# Nanobody design against a mannose-specific lectin-like protein

A tryptophan, with its broad aromatic ring, is the most distinctive residue of this site on a mannose-specific lectin-like protein from Percomorphaceae fish. It sits on a loop, near a second loop carrying lysine, glutamine and tyrosine. The binder is a 126-residue nanobody, numbered sequentially rather than by an antibody scheme. Every structure and outcome here is computed, not measured.

Target sequence: MSRNFLSKNDELRRGDYLVSNNKQYKAIFQDDGNFVIYGWKPLWASDTYGSDAVRLCMQADCNLVMYNNCNTPRWSTNSYGPLANMCRLQLTNDGKLVVNKECEEIWSPEKSKGMK

Starting binder: QVQLVESGGGPVEAGGSLRLSCAASGRTFDDYFYAWFRQAPGKEREFLSVLGLDGTIPSIADSVKGRFTMSRDPAKITVYLQMNGLKPEDTAVYYCAARELFSEKDPYSPSGYDDWGQGTQVTVSS

Modelled complex:
């Protein structure tokens, strides 16, 4: 998948990725369980390598959550709230990964590393 | 992989300017990040600058910041290094290098780059 966003109720599985529209950045949920942004160099990671998480879900409460096969959460952006009409994980042309609720940025790596 | 050929080097007086060219051939120009390195006599290869696909410069070495600028011409499949205000300590062999997009290797290290040109000599006289 070469889209730059992940919509509400959609997910990335290991090996799935987002690519920015200018093609310079890639955010990939790796086979080792880590979620990493690459550009001209590695730029950010969730630091979840070695985790048993298998899917990374953009939830309707606008929380981005990694789950294992038993639906046990292993990591999240901790950006939950009331259910929203639009939640979107987006990789920008500046290499920024953001969770947007409606038209408002509610999470980015600068705000928090996420939590397990 | 990509084949790289540098040109534009030569002797220049201190305070002068040169523009180095790096002609790329092989795979698609936009499949790589391009960088310039240099190697002064008796020293190791030194990272100078890397060019983004959109023509921005994500990183440039402090020693040349403000004096050197990278650019690209997609039509000619060529990357440039414009060097202004040249000093004798800029005397070195200048290398163009390429690495595949999204590589995990260290981009400040020569080992982070898979394809290299032959180098072009720049000699700055005092």
């Amino acid at each position: 998948m070469s889209r730059n966003f992940l919509s509400k109720n959609d997910e990335l599985r290991r090996g799935d990725y987002l690519v920015s529209n200018n093609k310079q950045y890639k955010a990939i949920f790796q086979d080792d369980g880590n979620f990493v942004i690459y550009g001209w160099k590695p730029l950010w990671a969730s630091d979840t390598y070695g985790s048993d998480a298998v899917r990374l879900c953009m939830q309707a409460d606008c929380n981005l959550v990694m789950y294992n096969n038993c639906n046990t959460p292993r990591w999240s952006t901790n950006s939950y709230g009331p259910l929203a009409n639009m939640c979107r994980l987006q990789l920008t042309n500046d290499g920024k990964l953001v969770v947007n609720k409606e038209c408002e940025e509610i999470w980015s790596p600068e705000k928090s590393k996420g939590m397990k | 992989q990509v084949q790289l050929v540098e040109s534009g080097g030569g002797p220049v007086e201190a305070g002068g300017s040169l523009r180095l060219s790096c002609a790329a051939s092989g795979r698609t120009f936009d499949d790589y990040f391009y960088a310039w390195f240099r190697q002064a006599p008796g020293k190791e290869r030194e990272f100078l600058s890397v060019l983004g696909l959109d023509g921005t410069i994500p990183s440039i070495a402090d020693s040349v910041k403000g004096r050197f600028t990278m650019s690209r011409d997609p039509a000619k499949i060529t990357v440039y290094l414009q060097m202004n205000g040249l000093k004798p300590e800029d005397t070195a062999v200048y290398y163009c290098a390429a690495r595949e997009l999204f590589s995990e290797k260290d981009p400040y290290s020569p080992s982070g780059y898979d394809d290299w040109g032959q180098g072009t000599q720049v000699t700055v006289s005092s």

In the starting model, which is the first lead, all three binder CDRs meet target Trp40. Binder CDR2 also reaches target Gln24, and CDR3 lies across the target's Gln24 to Lys26 stretch and Tyr38.

Candidate 1. With Tyr108→Lys, the binder is expected to bind less tightly. The CDR3 tyrosine packs against target Trp40, whereas the lysine hardly reaches it. A flexible, charged chain is probably a poor substitute for a ring here.

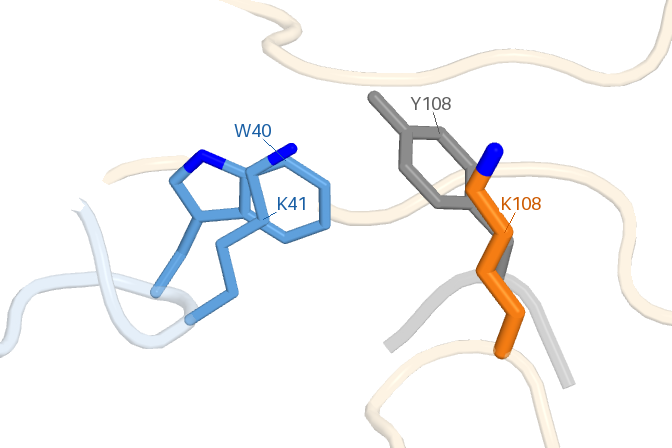
Tyr108→Lys beside target Trp40 and Lys41, with the old side chain gray, the new one orange and target residues blue. In every panel, a dashed line is a polar contact in that particular model; a bond that most other predictions lack is treated as absent in the text.

Candidate 2. Phe102→Met on the binder: predicted binding is far down on the current lead. The CDR3 phenylalanine rests on target Gln24, Tyr25, Lys26 and Tyr38, and with methionine no reliable pose emerges. Methionine is also hydrophobic, so the ring's flat, rigid shape seems to matter.

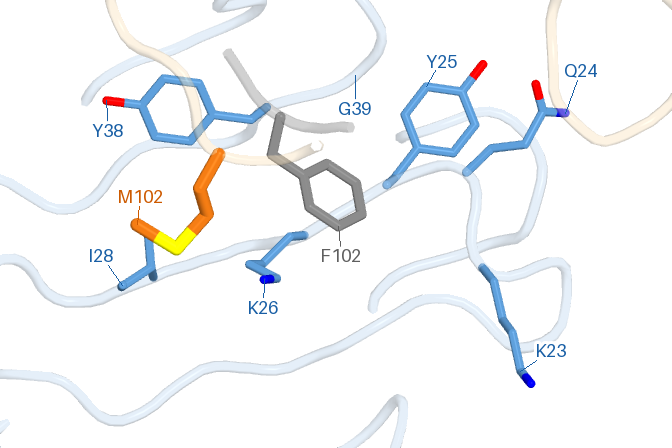
Phe102→Met with target Lys23 to Lys26 and Tyr38.

Candidate 3. Taken together, Phe33→Leu + Val50→Ile + Ser59→Tyr + Pro107→Asp appear to disfavor binding strongly in the prediction. All the original residues touch target Trp40, with CDR1 Phe33 also on target Gly39 and CDR3 Pro107 on target Lys41. The variant cannot be placed with confidence, and no one edit can be blamed.

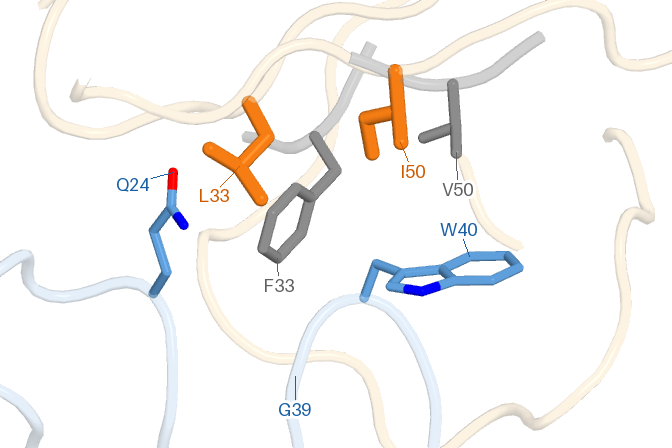
Phe33→Leu and Val50→Ile with target Gln24, Gly39 and Trp40.

Candidate 4. Here is what Tyr108→Arg does to this binder: it lowers predicted affinity. The tyrosine's packing on target Trp40 gives way to an uncertain pose. Arginine can stack on aromatic rings, but like lysine it brings a positive charge, which may be unwelcome near target Lys41.

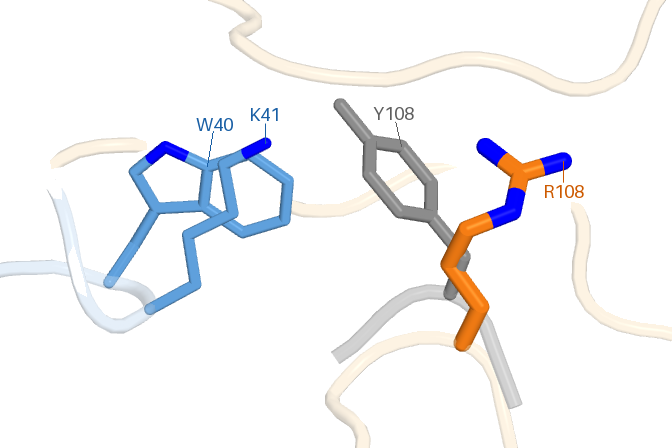
Tyr108→Arg beside target Trp40 and Lys41.

Candidate 5. Judged against the current lead, the Tyr108→Trp variant's modelled hold on the target is looser. The larger ring keeps the packing on target Trp40 and adds target Lys41, while binder Asp54 gains packing on target Gln24. These contacts do not explain the decline.

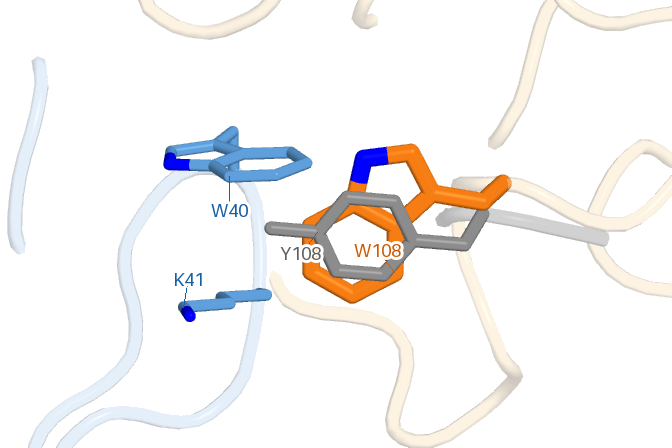
Tyr108→Trp beside target Trp40 and Lys41.

Candidate 6. With Leu53→Glu + Pro58→Trp + Ser59→Phe + Phe102→Glu, the binder is expected to bind far less tightly. No dependable pose remains. The set puts charges where Leu53 packs on target Gln24 and where Phe102 covers the neighboring patch, and it adds bulk in CDR2 beside target Trp40. Any of these could contribute.

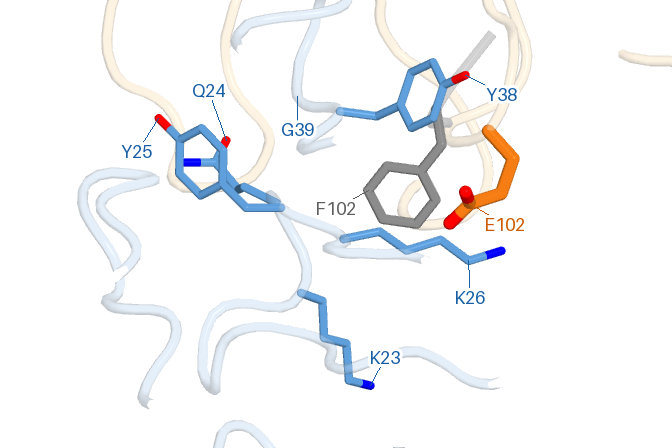
Phe102→Glu with target Lys23 to Lys26 and Tyr38.

Candidate 7. Phe102→Tyr on the binder: predicted binding is up, and this becomes the current lead. Tyrosine keeps the packing on target Tyr25 and Lys26, trades Gln24 and Tyr38 for Lys23, and hydrogen-bonds to the Lys23 backbone. Elsewhere, binder Asp31 gains a salt bridge with target Lys23, while binder Asp54 loses its backbone hydrogen bond to target Gln24. The added hydroxyl plausibly anchors the ring to this loop without sacrificing its flat face.

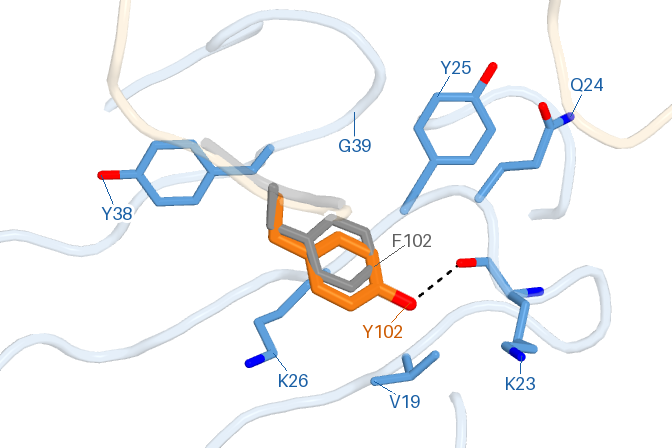
Phe102→Tyr with target Lys23 to Lys26 and Tyr38.

Candidate 8. As a group, Val50→Ile + Pro58→Phe + Ser59→Asp + Tyr108→Phe appear to favor binding in the model, and all are carried forward with Tyr102 as the current lead. Each position packs on target Trp40 both before and after. Binder Asp30 gains a backbone hydrogen bond to target Lys23, and binder Phe33 exchanges target Gly39 for Gln24. The larger hydrophobic side chains at 50 and 58 may enclose the tryptophan better, though this candidate cannot apportion credit.

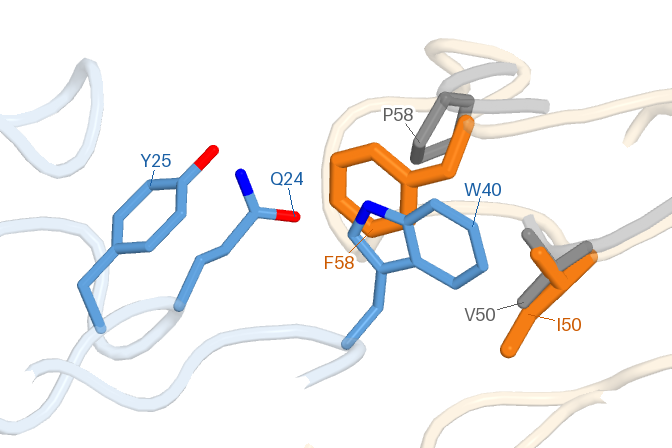
Pro58→Phe and Val50→Ile with target Gln24, Tyr25 and Trp40.

Candidate 9. Here is what Ile50→Leu + Leu53→Phe + Phe58→Tyr + Tyr102→Phe do to this binder: they sharply lower predicted affinity. The model finds no trustworthy pose. The set removes the hydroxyl that suits the target's Lys23 backbone and reshapes CDR2 against target Trp40 and Gln24. Each swap looks mild, and their effects cannot be separated.

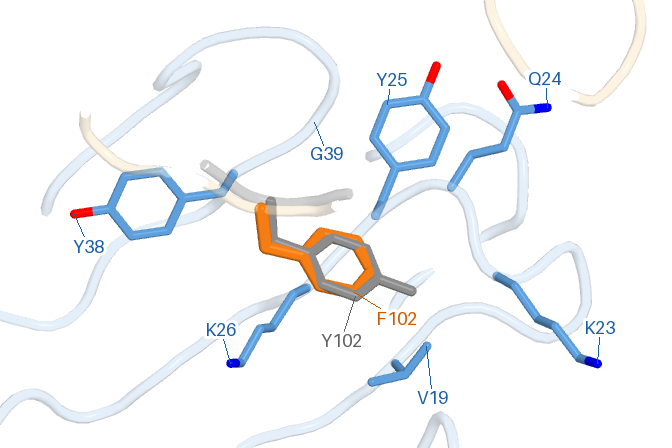
Tyr102→Phe with target Lys23 to Lys26 and Tyr38.

Candidate 10. Judged against the current lead, the Tyr102→Arg variant's predicted hold is much looser. The tyrosine hydrogen-bonds to target Lys23 and packs along that stretch, but arginine yields no reliable placement. It can donate hydrogen bonds, yet it lacks the aromatic ring and would bring positive charge close to target Lys23 and Lys26.

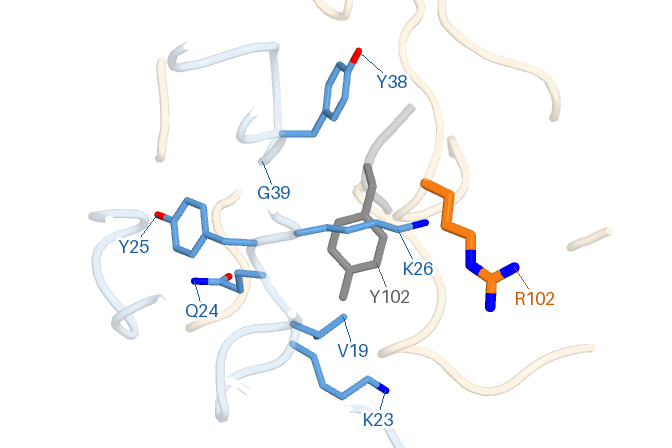
Tyr102→Arg with target Lys23, Tyr25 and Lys26.

Candidate 11. With Phe33→Leu, the binder is expected to bind much less tightly. In CDR1, Phe33 spans target Gln24 and Trp40, linking both loops of the site. Leucine leaves the pose unresolved, perhaps because it is too short to do the same. This edit alone might also account for candidate 3, although that was built on a different lead.

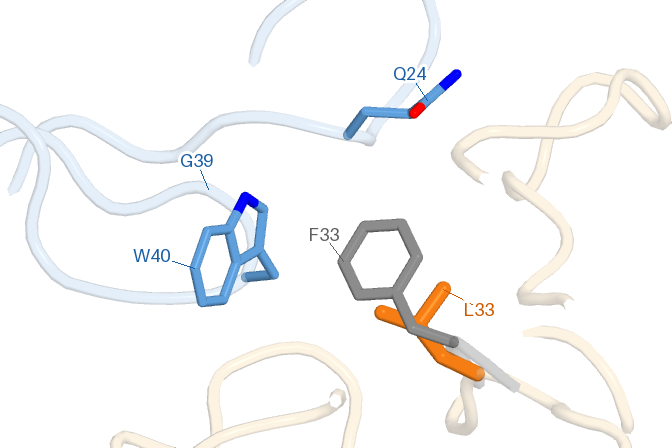
Phe33→Leu with target Gln24, Gly39 and Trp40.

Candidate 12. Asp59→Glu on the binder: predicted binding is about flat, and the current lead stays. Both acids pack on target Trp40 from CDR2, so the position seems to have room for the longer chain without profiting from it.

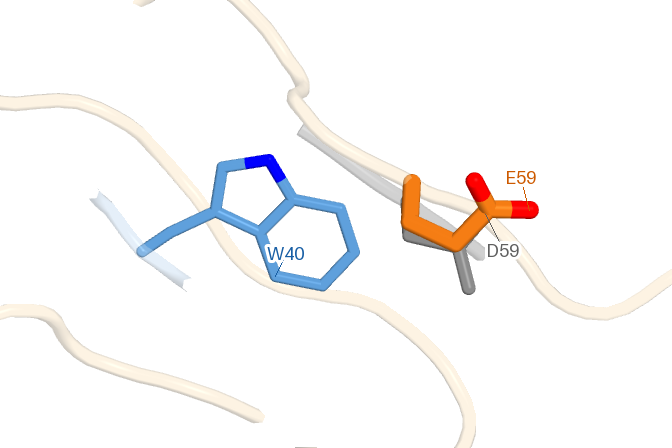
Asp59→Glu beside target Trp40.

Candidate 13. Taken on its own, Asp31→Arg appears to disfavor binding heavily in the prediction. The CDR1 aspartate forms a salt bridge with target Lys23, and the arginine variant has no convincing pose. Reversing the charge likely turns attraction into repulsion.

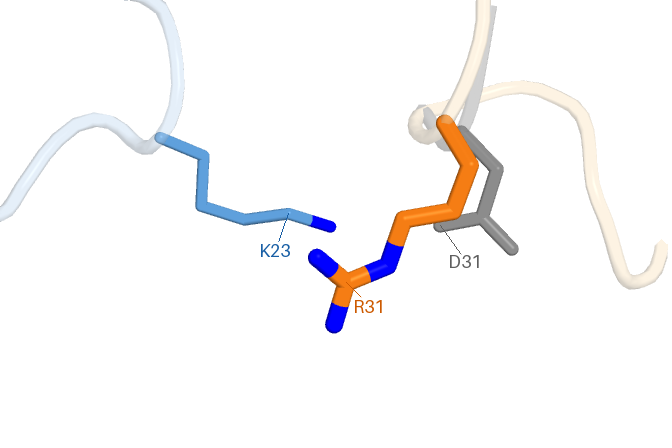
Asp31→Arg beside target Lys23.

Candidate 14. Here is what Phe108→Tyr does to this binder: it leaves predicted affinity essentially unchanged, so Phe108 stays. Either ring packs on target Trp40. The hydroxyl seems immaterial here, which suggests that removing it contributed little to candidate 8.

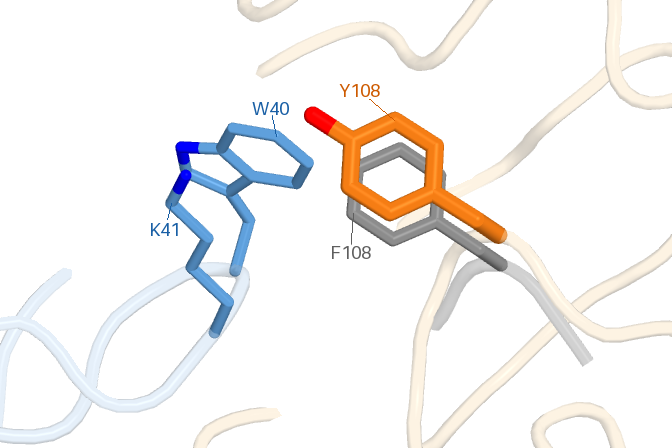
Phe108→Tyr beside target Trp40 and Lys41.

Candidate 15. Judged against the current lead, the Asp59→Ser variant's computed hold is neither clearly firmer nor looser, and Asp59 stays. Serine still packs on target Trp40, and binder Asp30 loses its backbone hydrogen bond to target Lys23 at no evident cost. With the reversions at 59 and 108 each neutral, Ile50, Phe58 or both are the likeliest source of candidate 8's gain.

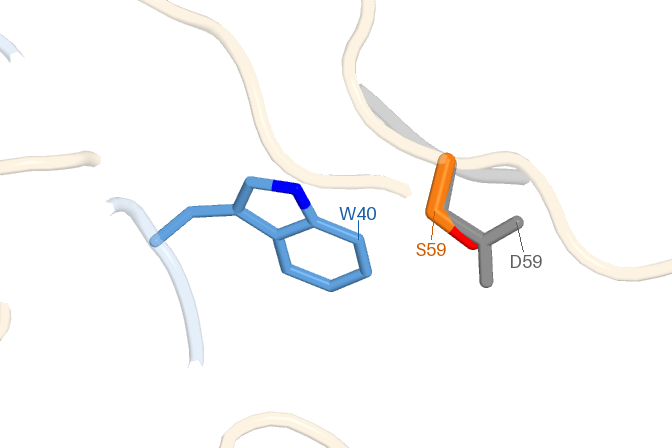
Asp59→Ser beside target Trp40.

Candidate 16. With Leu101→Tyr, the binder is expected to bind far less tightly. The CDR3 leucine only grazes target Lys23, while the tyrosine packs on it. Binder Phe33 regains target Gly39 and binder Asp54 hydrogen-bonds to target Gln24, but Lys23 loses both the Asp31 salt bridge and the Asp30 backbone hydrogen bond. The ring may crowd the lysine away from CDR1, and the salt bridge is probably the costlier loss.

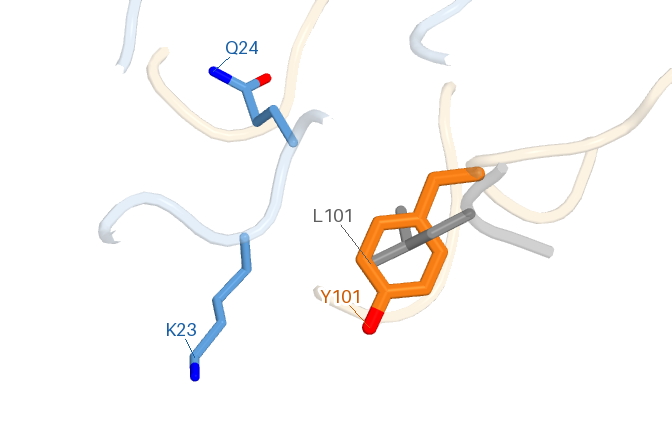
Leu101→Tyr beside target Lys23 and Gln24.

Candidate 17. Phe33→Ile + Gly52→Tyr + Tyr102→Trp + Phe108→Leu on the binder: predicted binding is far down, with no credible pose. The set strips rings from beside target Trp40, alters the hydrogen-bonding residue at target Lys23, and adds bulk where CDR2 Gly52 just brushes target Gln24. Losing Phe33 is a plausible cause, but it is not isolated here.

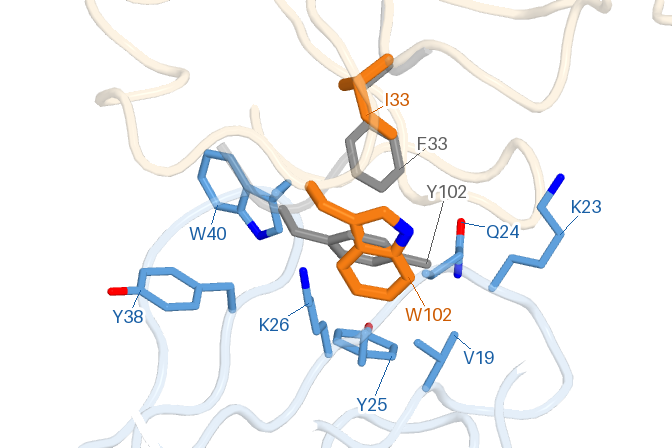
Tyr102→Trp and Phe33→Ile with target Lys23 to Lys26, Tyr38 and Trp40.

Candidate 18. In combination, Asp31→Glu + Phe33→Glu + Ser103→Arg + Glu104→Asp appear to disfavor binding strongly in the model. The pose is again uncertain. The edits lengthen the acid paired with target Lys23, replace a ring on target Trp40 with a charge, and change CDR3 where Glu104 packs on target Tyr38 and Ser103 skims it. Their individual effects are unknown.

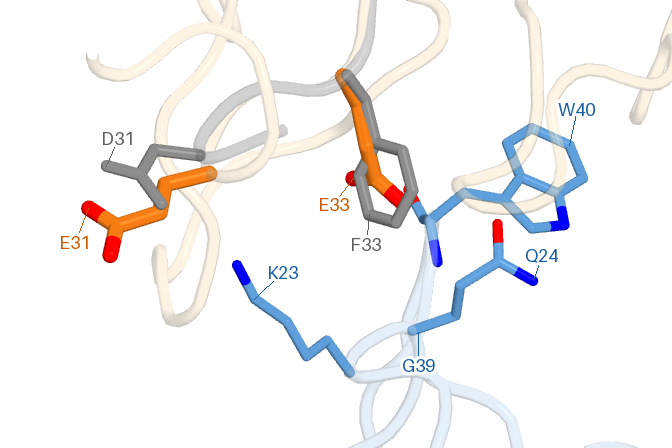
Phe33→Glu and Asp31→Glu with target Lys23, Gln24 and Trp40.

The best design overall is candidate 8, which carries Val50→Ile + Pro58→Phe + Ser59→Asp + Phe102→Tyr + Tyr108→Phe relative to the start. It is predicted to bind far better than the starting binder, with moderate confidence in the modelled interface.

Final binder: QVQLVESGGGPVEAGGSLRLSCAASGRTFDDYFYAWFRQAPGKEREFLSILGLDGTIFDIADSVKGRFTMSRDPAKITVYLQMNGLKPEDTAVYYCAARELYSEKDPFSPSGYDDWGQGTQVTVSS

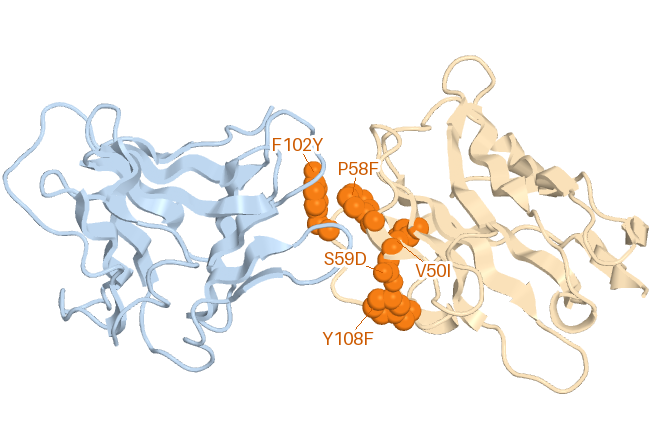
The final complex, with the target pale blue, the binder pale orange and side chains that differ from the start as orange spheres.

The predictions favor a binder that surrounds target Trp40 with mostly hydrophobic side chains: Phe33, Ile50, Phe58, Pro107 and either Phe or Tyr at 108. Binder position 59 accepts Ser, Asp or Glu. At target Lys23, they favor an aspartate at binder 31 for the salt bridge and a tyrosine at binder 102, which hydrogen-bonds to the backbone while its ring lies on target Tyr25 and Lys26. Binder Arg99 on the Trp40 backbone, Leu53 on target Gln24 and Glu104 on target Tyr38 complete the interface, though none is tested alone.

The predictions argue against giving up the ring at binder 33 or 102, placing positive charge at 31, 102 or 108, and enlarging 101 to tyrosine or 108 to tryptophan. Added packing is no guarantee of better predicted binding, especially when it comes at the expense of the salt bridge to target Lys23.